A tyrosine on a beta strand, flanked by two acidic residues and preceded by a surface loop, marks the site studied here. The target is an alpha/beta fold hydrolase from Alteromonadales, possibly one domain of a larger protein, and the binder is a 119-residue nanobody. All structures and outcomes are computational predictions, with no laboratory measurement behind them.

Target sequence: MSALGFKTPKLILLPGLDGTGKLFEPLVQHLPAHIDYEIYPLNQFSDAKQVDVANEIAERLGNQEVILFAESYSGRIAYALAQNSNLKIKHIIFAASFLQRPSPLSRYAYLTPLTLIKKNIIPVKLLNWALFGNQDHDSILTTLFMSTLKGVSNTTLRQRLKNIAQLNGPKQVISVPCTYIQATNDKLVPQHAIYLFQSLCKQLNIEKIEGGHFIAQSSPRKVAEIINKQIA

Starting nanobody: QVKLQESGGGLVQPGESLTLSCAVSVRLTRDTKVGWYRQAPGKQREMVASIDGDGNTKYLDSVKGRFTVSRDNTKNTVKLQMNSLKPEDTAIYYCNAGFKTPTRRSAYWGQGTQVTVSS

Predicted structure:
């Protein structure tokens, strides 16, 4: 790269289950200033399965050179985008993500009593454990998570949980170079979820970060460093 | 498209002052972070000074106390007052504007203006 320029592919941030992108706030605060990014909130697209959302995103991406950052739920969206040969995707970073139902219990996750969860009934320590593992008990992150969750309708959340329940493992190879960020204390997505990425990705870098499922929120500096390595 | 135009560079003697100015083609808002970078021959581009929409400033350690960044949102301009100039300040100085919305950040750069401090 010339010392005169900071021209890089645009970073596209695809959110997890909440779909809002608000949970990216800690991460984007740590991204180096030369990185151009755009968050694609999922509510800007039809409420549909991840493959249909990917088709809408593909039109918005057009011929831009991009790097995808796909958190959790959006891993299957990024997978579908990777199959579109008309797109100029330079790299895909999957964070605590999955390409199929992450566990047998996720088959029933759409039955979760979302109204009760939104009423702050769960003790903060249990919530922190489920979201962030045994890491620091940062009330700011828990507050961000809960305010974000309350801003998404139960109908939308339940539909996305149902979409997860219906995910079967895909079979087509991912030719785009990939990075998988594995959160070592993830209580929501099991550690073996990475195996399908290992079998499908022709080029896969694995980055392990100590932390729970919301690794980009609890370890934003480390995640930003990983992103910067792939953009530079 | 956002365009930035630097002015005010030139040749000066050590200890003298220069004011760099940057005209930005769009309105500077509270969500716009602006600043100055420089690049000397054979060196990497480095941040010199920045100022965000709230007025918070940051400076490269070697220029603290000598350089002052300011912005005028009504005139859409950014200025860098450079006092007590030294030969090691010789570089091309680039204006930078970062535009942030809740979902997006984009950075724009000027063409650069040469500052030369004679040795």
């Amino acid at each position: 790269m010339s010392a005169l320029g900071f021209k890089t592919p645009k970073l596209i941030l695809l959110p997890g289950l909440d779909g809002t992108g608000k949970l990216f706030e800690p991460l984007v605060q740590h991204l180096p200033a030369h990185i151009d990014y755009e968050i694609y909130p999922l509510n800007q697209f039809s409420d549909a399965k991840q493959v249909d959302v990917a088709n809408e995103i593909a039109e918005r991406l057009g011929n831009q050179e991009v790097i995808l950052f796909a958190e959790s739920y959006s891993g299957r969206i990024a997978y579908a985008l990777a199959q579109n040969s008309n797109l100029k995707i330079k790299h895909i970073i999957f964070a605590a993500s999955f390409l199929q139902r992450p566990s047998p219990l996720s088959r029933y996750a759409y039955l979760t009593p979302l109204t009760l969860i939104k009423k702050n009934i769960i003790p903060v320590k249990l919530l922190n454990w489920a979201l962030f593992g045994n890491q620091d008990h940062d009330s700011i992150l828990t507050t961000l998570f809960m305010s974000t969750l309350k801003g998404v309708s139960n109908t939308t959340l339940r539909q996305r949980l149902k979409n997860i329940a219906q995910l079967n493992g895909p079979k087509q190879v991912i030719s785009v170079p990939c990075t998988y960020i594995q959160a070592t204390n993830d209580k929501l997505v099991p550690q073996h979820a990475i195996y399908l990425f290992q079998s499908l990705c022709k080029q896969l870098n694995i980055e392990k970060i100590e932390g729970g499922h919301f690794i980009a929120q609890s370890s934003p500096r480390k995640v930003a460093e990983i992103i910067n390595k792939q953009i530079a | 498209q956002v365009k930035l135009q630097e002015s005010g560079g030139g040749l000066v003697q050590p200890g003298e002052s220069l004011t760099l100015s940057c005209a930005v083609s769009v309105r500077l808002t509270r969500d716009t972070k602006v600043g100055w970078y420089r690049q000397a021959p054979g060196k990497q581009r480095e941040m010199v000074a920045s100022i965000d929409g709230d007025g918070n400033t940051k400076y490269l350690d070697s220029v603290k106390g000598r350089f002052t960044v300011s912005r005028d949102n009504t005139k859409n301009t950014v200025k860098l007052q450079m006092n007590s100039l030294k030969p090691e300040d010789t570089a091309i100085y680039y204006c930078n504007a970062g535009f942030k919305t809740p979902t997006r950040r984009s950075a724009y750069w000027g063409q650069g203006t040469q500052v030369t401090v004679s040795s």

Numbering runs sequentially along each chain and follows no antibody scheme. At the start, the binder's CDR3 lies along the target strand, with Thr103 and Arg105 making backbone hydrogen bonds to target Ile39 and Tyr37. The Arg105 side chain reaches the backbone of the preceding target loop, while binder framework residues Arg45 and Trp109 rest against target Phe6.

Trial 1 changes Val34 to Asn in CDR1 and Ala107 to Val in CDR3, and is predicted to strengthen binding greatly. Position 34 has no stable contact with the target before or after. Ala107 offers a backbone hydrogen bond to target Asp36, whereas the larger valine packs against both His34 and Asp36. Binder Lys33 also settles against target Ala33, and binder Tyr37 against target His34. A closer fit to this loop is a plausible cause, although the two substitutions are not separated. Both carry forward in the running best.

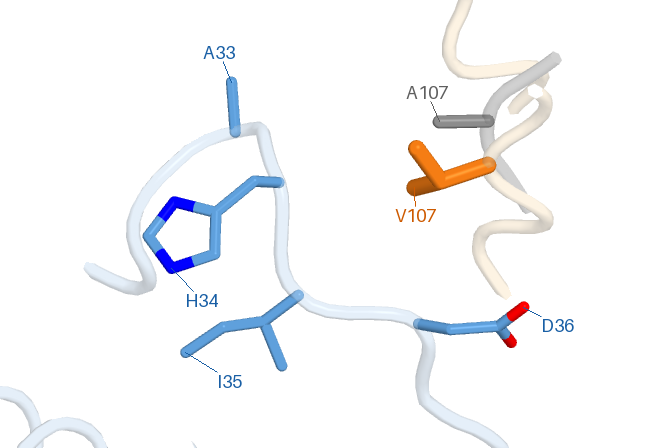
Ala107 to Val beside target Ala33, His34, Ile35 and Asp36, with the old side chain in gray, the new one in orange and target residues in blue. Throughout, dashed lines are the polar contacts of just the one model drawn; some don't hold up in repeat predictions, and the text doesn't count them.

Trial 2 combines Lys33 to Ser in CDR1 with Asn96 to Asp, Arg104 to Ser and Arg105 to Tyr in CDR3. Predicted binding is sharply reduced, and the variant cannot be placed reliably on the target. In the running best, Lys33 contacts target Ala33, Asn96 grazes His34, Arg104 forms a salt bridge with Glu38, and Arg105 hydrogen bonds to the backbone of Leu31, Pro32 and Ile35. Serine cannot form that salt bridge, and tyrosine lacks arginine's spread of hydrogen bond donors. Either loss could matter, but the four substitutions cannot be weighed individually.

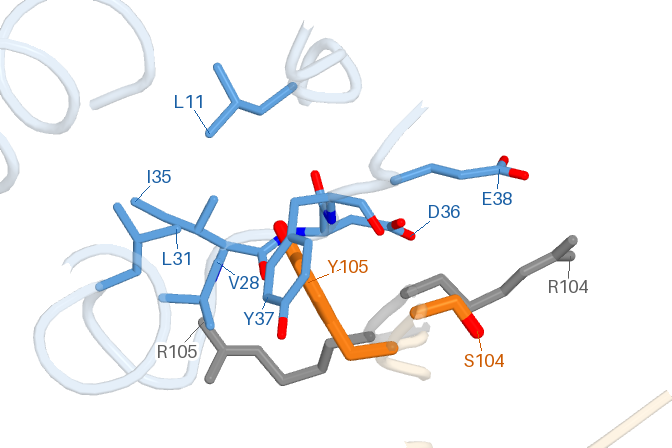
Arg105 to Tyr and Arg104 to Ser, laid onto the earlier design's pose, near target Leu31, Ile35, Tyr37 and Glu38.

In trial 3, Arg104 to Tyr and Ser106 to Arg, both in CDR3, are predicted to diminish binding. Tyrosine still lies against target Glu38 but has no charge to pair with it. Ser106 only brushes target Asp36, and its replacement puts a positive charge near target Lys10. The lost attraction and the new repulsion may both contribute.

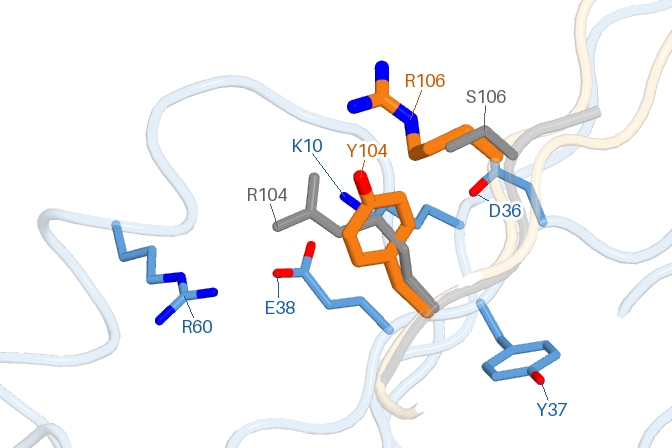
Arg104 to Tyr and Ser106 to Arg, with target Lys10, Asp36 and Glu38.

Trial 4 alters CDR3 with Pro102 to Arg, Arg104 to Ser, Ser106 to Asn and Val107 to Pro, and predicted binding is reduced. Position 102 stays at the margin of target Ile39, and Pro107 keeps valine's packing on His34 and Asp36. New hydrogen bonds link Asn106 to target Asp36, Lys33 to the backbone of target Gln29 and Leu31, and binder Tyr37 to target His34. However, the Glu38 salt bridge disappears, and Arg105 loses its hold on target Pro32, Ala33 and Ile35. These losses seem to outweigh the gains, perhaps because proline reshapes the CDR3 backbone.

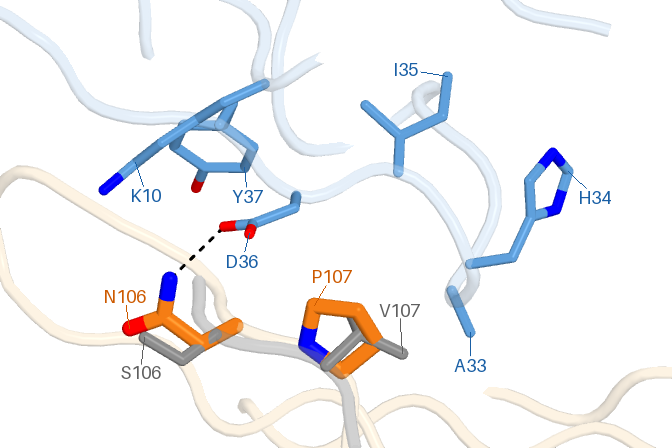
Val107 to Pro and Ser106 to Asn, with target Ala33, His34, Ile35 and Asp36.

Trial 5 changes Arg104 to Leu and Arg105 to Leu, which is predicted to weaken binding severely and leaves no dependable model of the complex. Leucine can neither pair with target Glu38 nor donate side-chain hydrogen bonds to the loop backbone. Nonpolar bulk appears to be a poor replacement for this pair of arginines.

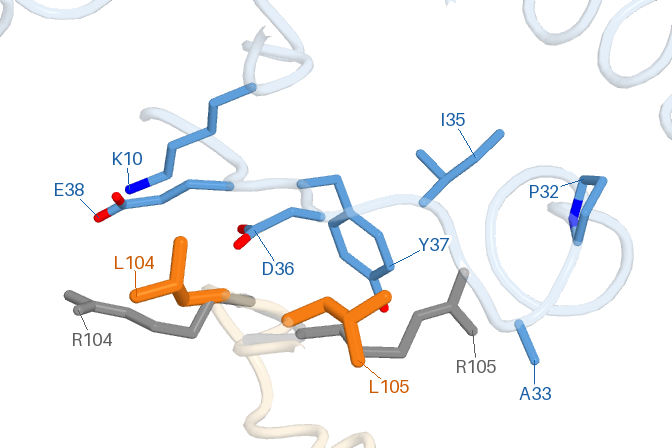
Arg104 to Leu and Arg105 to Leu, laid onto the earlier design's pose, near target Pro32, Ile35, Tyr37 and Glu38.

Trial 6 makes a single substitution, Val107 to Phe, and predicted binding is greatly reduced. Valine fits against target His34 and Asp36, but the phenylalanine variant has no trustworthy pose from which to read contacts. The ring is probably too large for a space that accepts alanine, valine and proline.

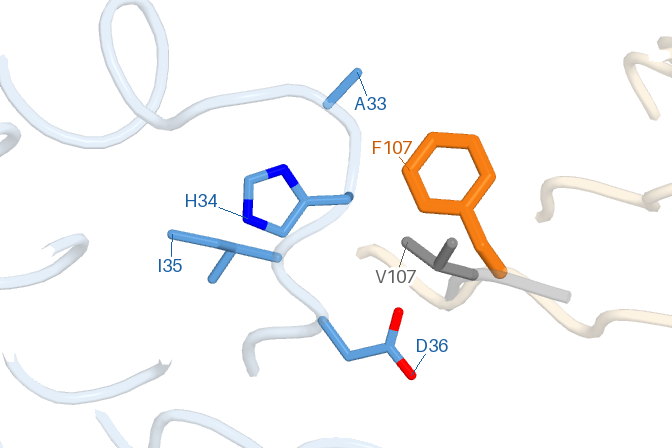
Val107 to Phe beside target Ala33, His34, Ile35 and Asp36.

In trial 7, Lys33 to Ile in CDR1 is predicted to boost binding. Both side chains pack against target Ala33, so the contacts alone do not explain the difference. A compact hydrophobic residue may suit alanine's methyl group better than a flexible, charged one. Ile33 joins the running best.

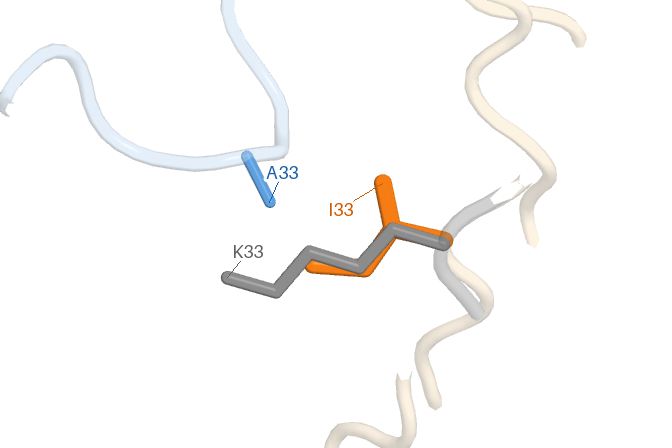
Lys33 to Ile next to target Ala33.

Trial 8 changes Thr103 to Tyr in CDR3, and predicted binding is essentially unchanged. The backbone hydrogen bond to target Ile39 persists, and the ring adds packing against Ile39 and Pro41. The salt bridge from Arg104 to target Glu38, absent from the model of the running best, also reappears. These additions bring no clear benefit, and threonine stays.

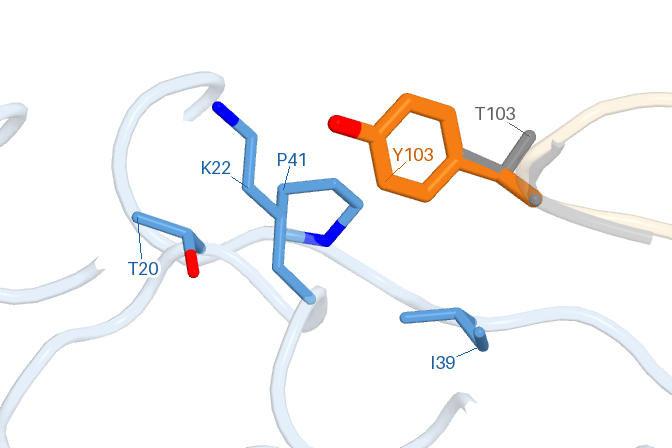
Thr103 to Tyr, with target Thr20, Lys22, Ile39 and Pro41.

Trial 9 pairs Ile33 to Ser with Arg105 to Leu and is predicted to diminish binding substantially. Serine loses the contact with target Ala33. Leu105 keeps the backbone pairing and packing with target Tyr37 but gives up the hydrogen bonds to Leu31, Pro32 and Ile35. Binder Arg45 also leaves target Phe6, Val107 loses a backbone hydrogen bond to Asp36, and Arg104 pairs with Glu38 while approaching the like charge of target Arg60. Both substitutions remove contacts with the same loop, which may loosen the wider interface.

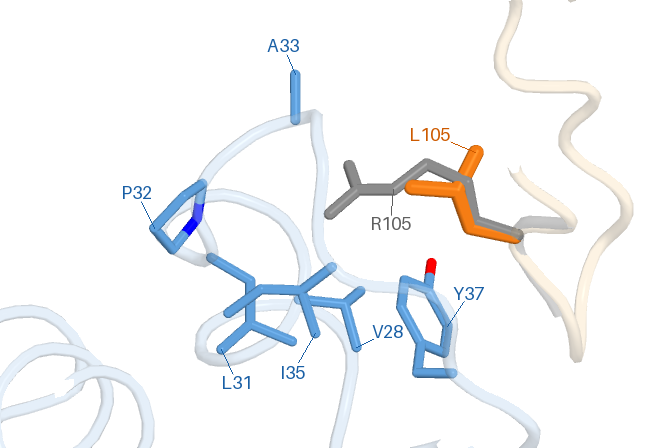
Arg105 to Leu, with target Leu31, Pro32, Ala33, Ile35 and Tyr37.

With Lys100 to Ile and Arg105 to Lys in CDR3, trial 10 is predicted to weaken binding. Lys100 lightly touches target Val28 and Tyr37, while isoleucine makes no lasting contact. Lys105 retains the charge and the strand pairing, but hydrogen bonds to the backbone of target Pro32 and Ala33, leaving Leu31 and Ile35 behind. Binder Tyr37 gains a hydrogen bond to the backbone of target His34. Lysine's amine may span the loop less well than arginine's broad guanidinium group, though Ile100 could share the cost.

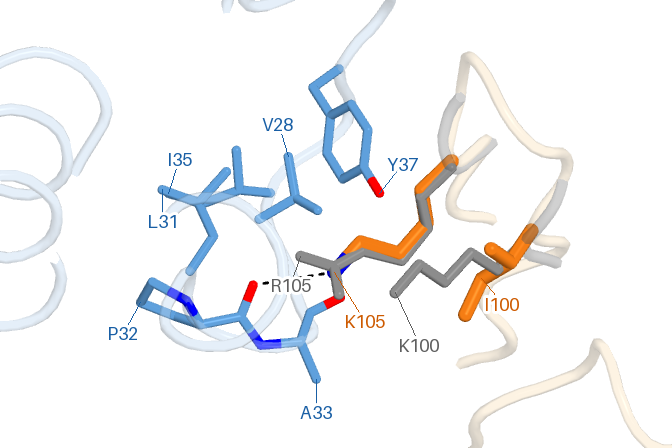
Arg105 to Lys and Lys100 to Ile, with target Val28, Leu31, Pro32, Ala33, Ile35 and Tyr37.

Trial 11 makes the substitution Arg105 to Leu alone, and predicted binding is reduced. Leucine preserves the strand pairing and packs against target Ala33 and Tyr37, but the hydrogen bonds to the loop are gone. Ile33 loses target Ala33 and Val107 its backbone bond to Asp36, although the Glu38 salt bridge forms. This isolates the value of Arg105, which probably lies in its polar tip. The steeper decline in trial 9 suggests that Ser33 carries a further cost.

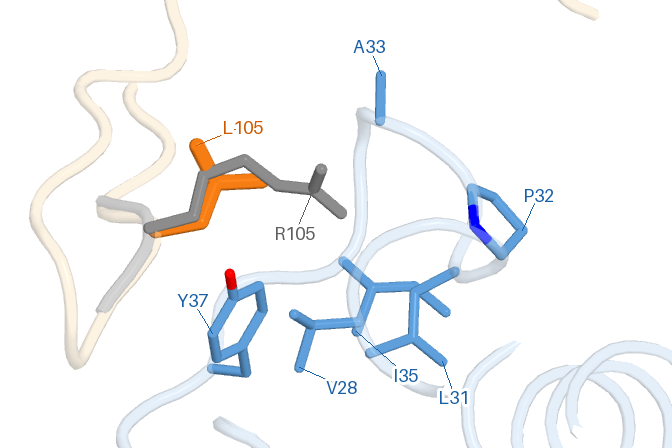
Arg105 to Leu as a single substitution, with target Leu31, Pro32, Ala33, Ile35 and Tyr37.

Trial 12 brings together Leu28 to Ile in CDR1, Lys58 to Tyr in CDR2, and Lys100 to Arg and Thr103 to Tyr in CDR3. Predicted binding is improved. Position 28 remains out of steady contact, and Tyr58 just reaches target Arg221. Where lysine only skims the surface, Arg100 forms a salt bridge with Glu25, on a target helix, and a hydrogen bond with target Tyr37. Tyr103 again covers Ile39 and Pro41. Binder Tyr37 gains hydrogen bonds to the backbone and side chain of target His34, while Arg105 stops packing against Ala33. Since Tyr103 alone makes little difference, Arg100 is a likely contributor, but no variant isolates it. All four substitutions enter the running best.

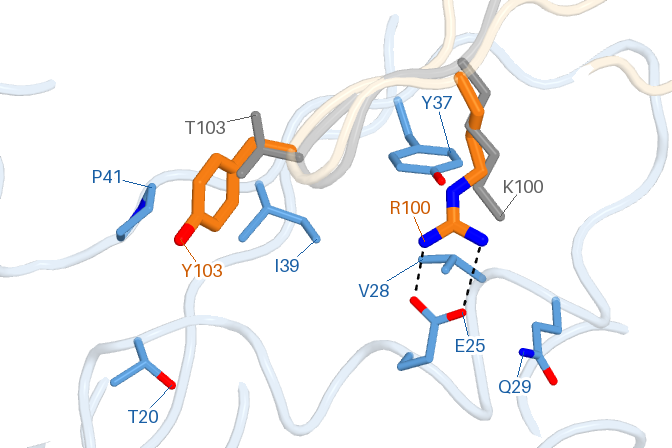
Thr103 to Tyr and Lys100 to Arg, with target Glu25, Tyr37, Ile39 and Pro41.

In trial 13, Arg30 to Asp in CDR1 and Ser106 to Asn in CDR3 leave predicted binding about the same. Position 30 makes no regular contact with either charge, and asparagine, like serine, only grazes target Asp36. Both positions appear peripheral, and neither substitution is kept.

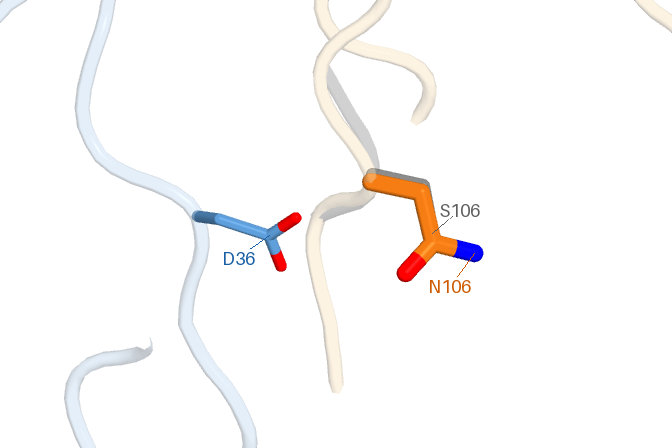
Ser106 to Asn near target Asp36.

Trial 14 changes Tyr58 to Pro in CDR2 and Asn96 to Asp in CDR3, and is predicted to weaken binding greatly. Pro58 loses the faint contact with target Arg221. Asn96 brushes target Ala33 and His34, and Asp96 only His34. Binder Tyr37 loses its hydrogen bonds to target His34, although Arg105 regains Ala33. The direct changes seem too small for such a decline. Proline may distort the nanobody's fold, or the new charge may disturb the arrangement around target His34.

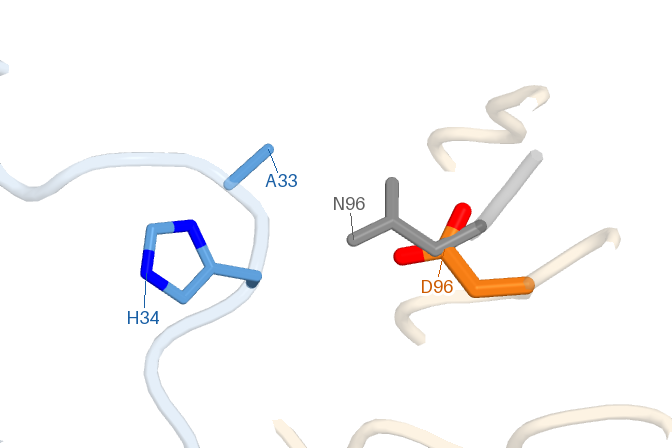
Asn96 to Asp near target Ala33 and His34.

The best design overall is that of trial 12, which has a confidently modelled interface and is predicted to bind far more strongly than the start. It carries Ile28, Ile33, Asn34, Tyr58, Arg100, Tyr103 and Val107.

Final nanobody: QVKLQESGGGLVQPGESLTLSCAVSVRITRDTINGWYRQAPGKQREMVASIDGDGNTYYLDSVKGRFTVSRDNTKNTVKLQMNSLKPEDTAIYYCNAGFRTPYRRSVYWGQGTQVTVSS

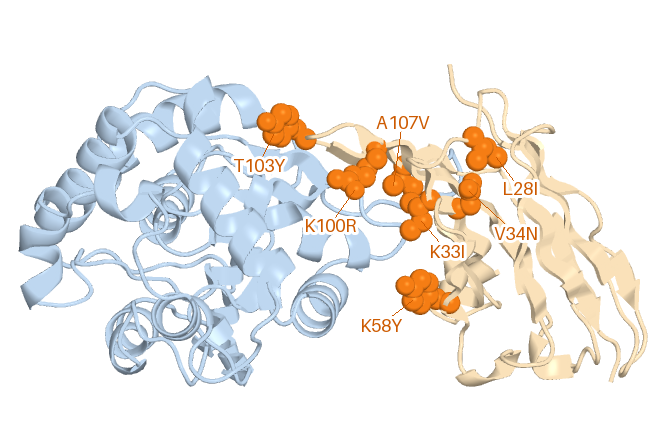
The final complex, with the target in pale blue, the binder in pale orange and side chains that differ from the start as orange spheres.

For this target, the predictions favor a CDR3 that pairs with the strand at Tyr37 and Ile39 and uses Arg105 to hydrogen bond to the backbone of Leu31, Pro32 and Ile35. Arginines at binder positions 100 and 104 complement target Glu25 and Glu38, although neither is tested alone. Compact hydrophobic side chains suit the loop, with Ile33 against target Ala33 and Val107 against His34 and Asp36. The framework completes the interface, placing binder Tyr37 at target His34 and Arg45, Tyr94 and Trp109 on target Phe6. Position 103 accepts threonine or tyrosine.

The predictions argue against a bulky ring at 107, a nonpolar residue at 105 and serine at 33. On evidence from combined substitutions only, they also disfavor other replacements of Arg105, loss of the charge at 104, arginine at 106 near target Lys10, aspartate at 96 and proline at 58.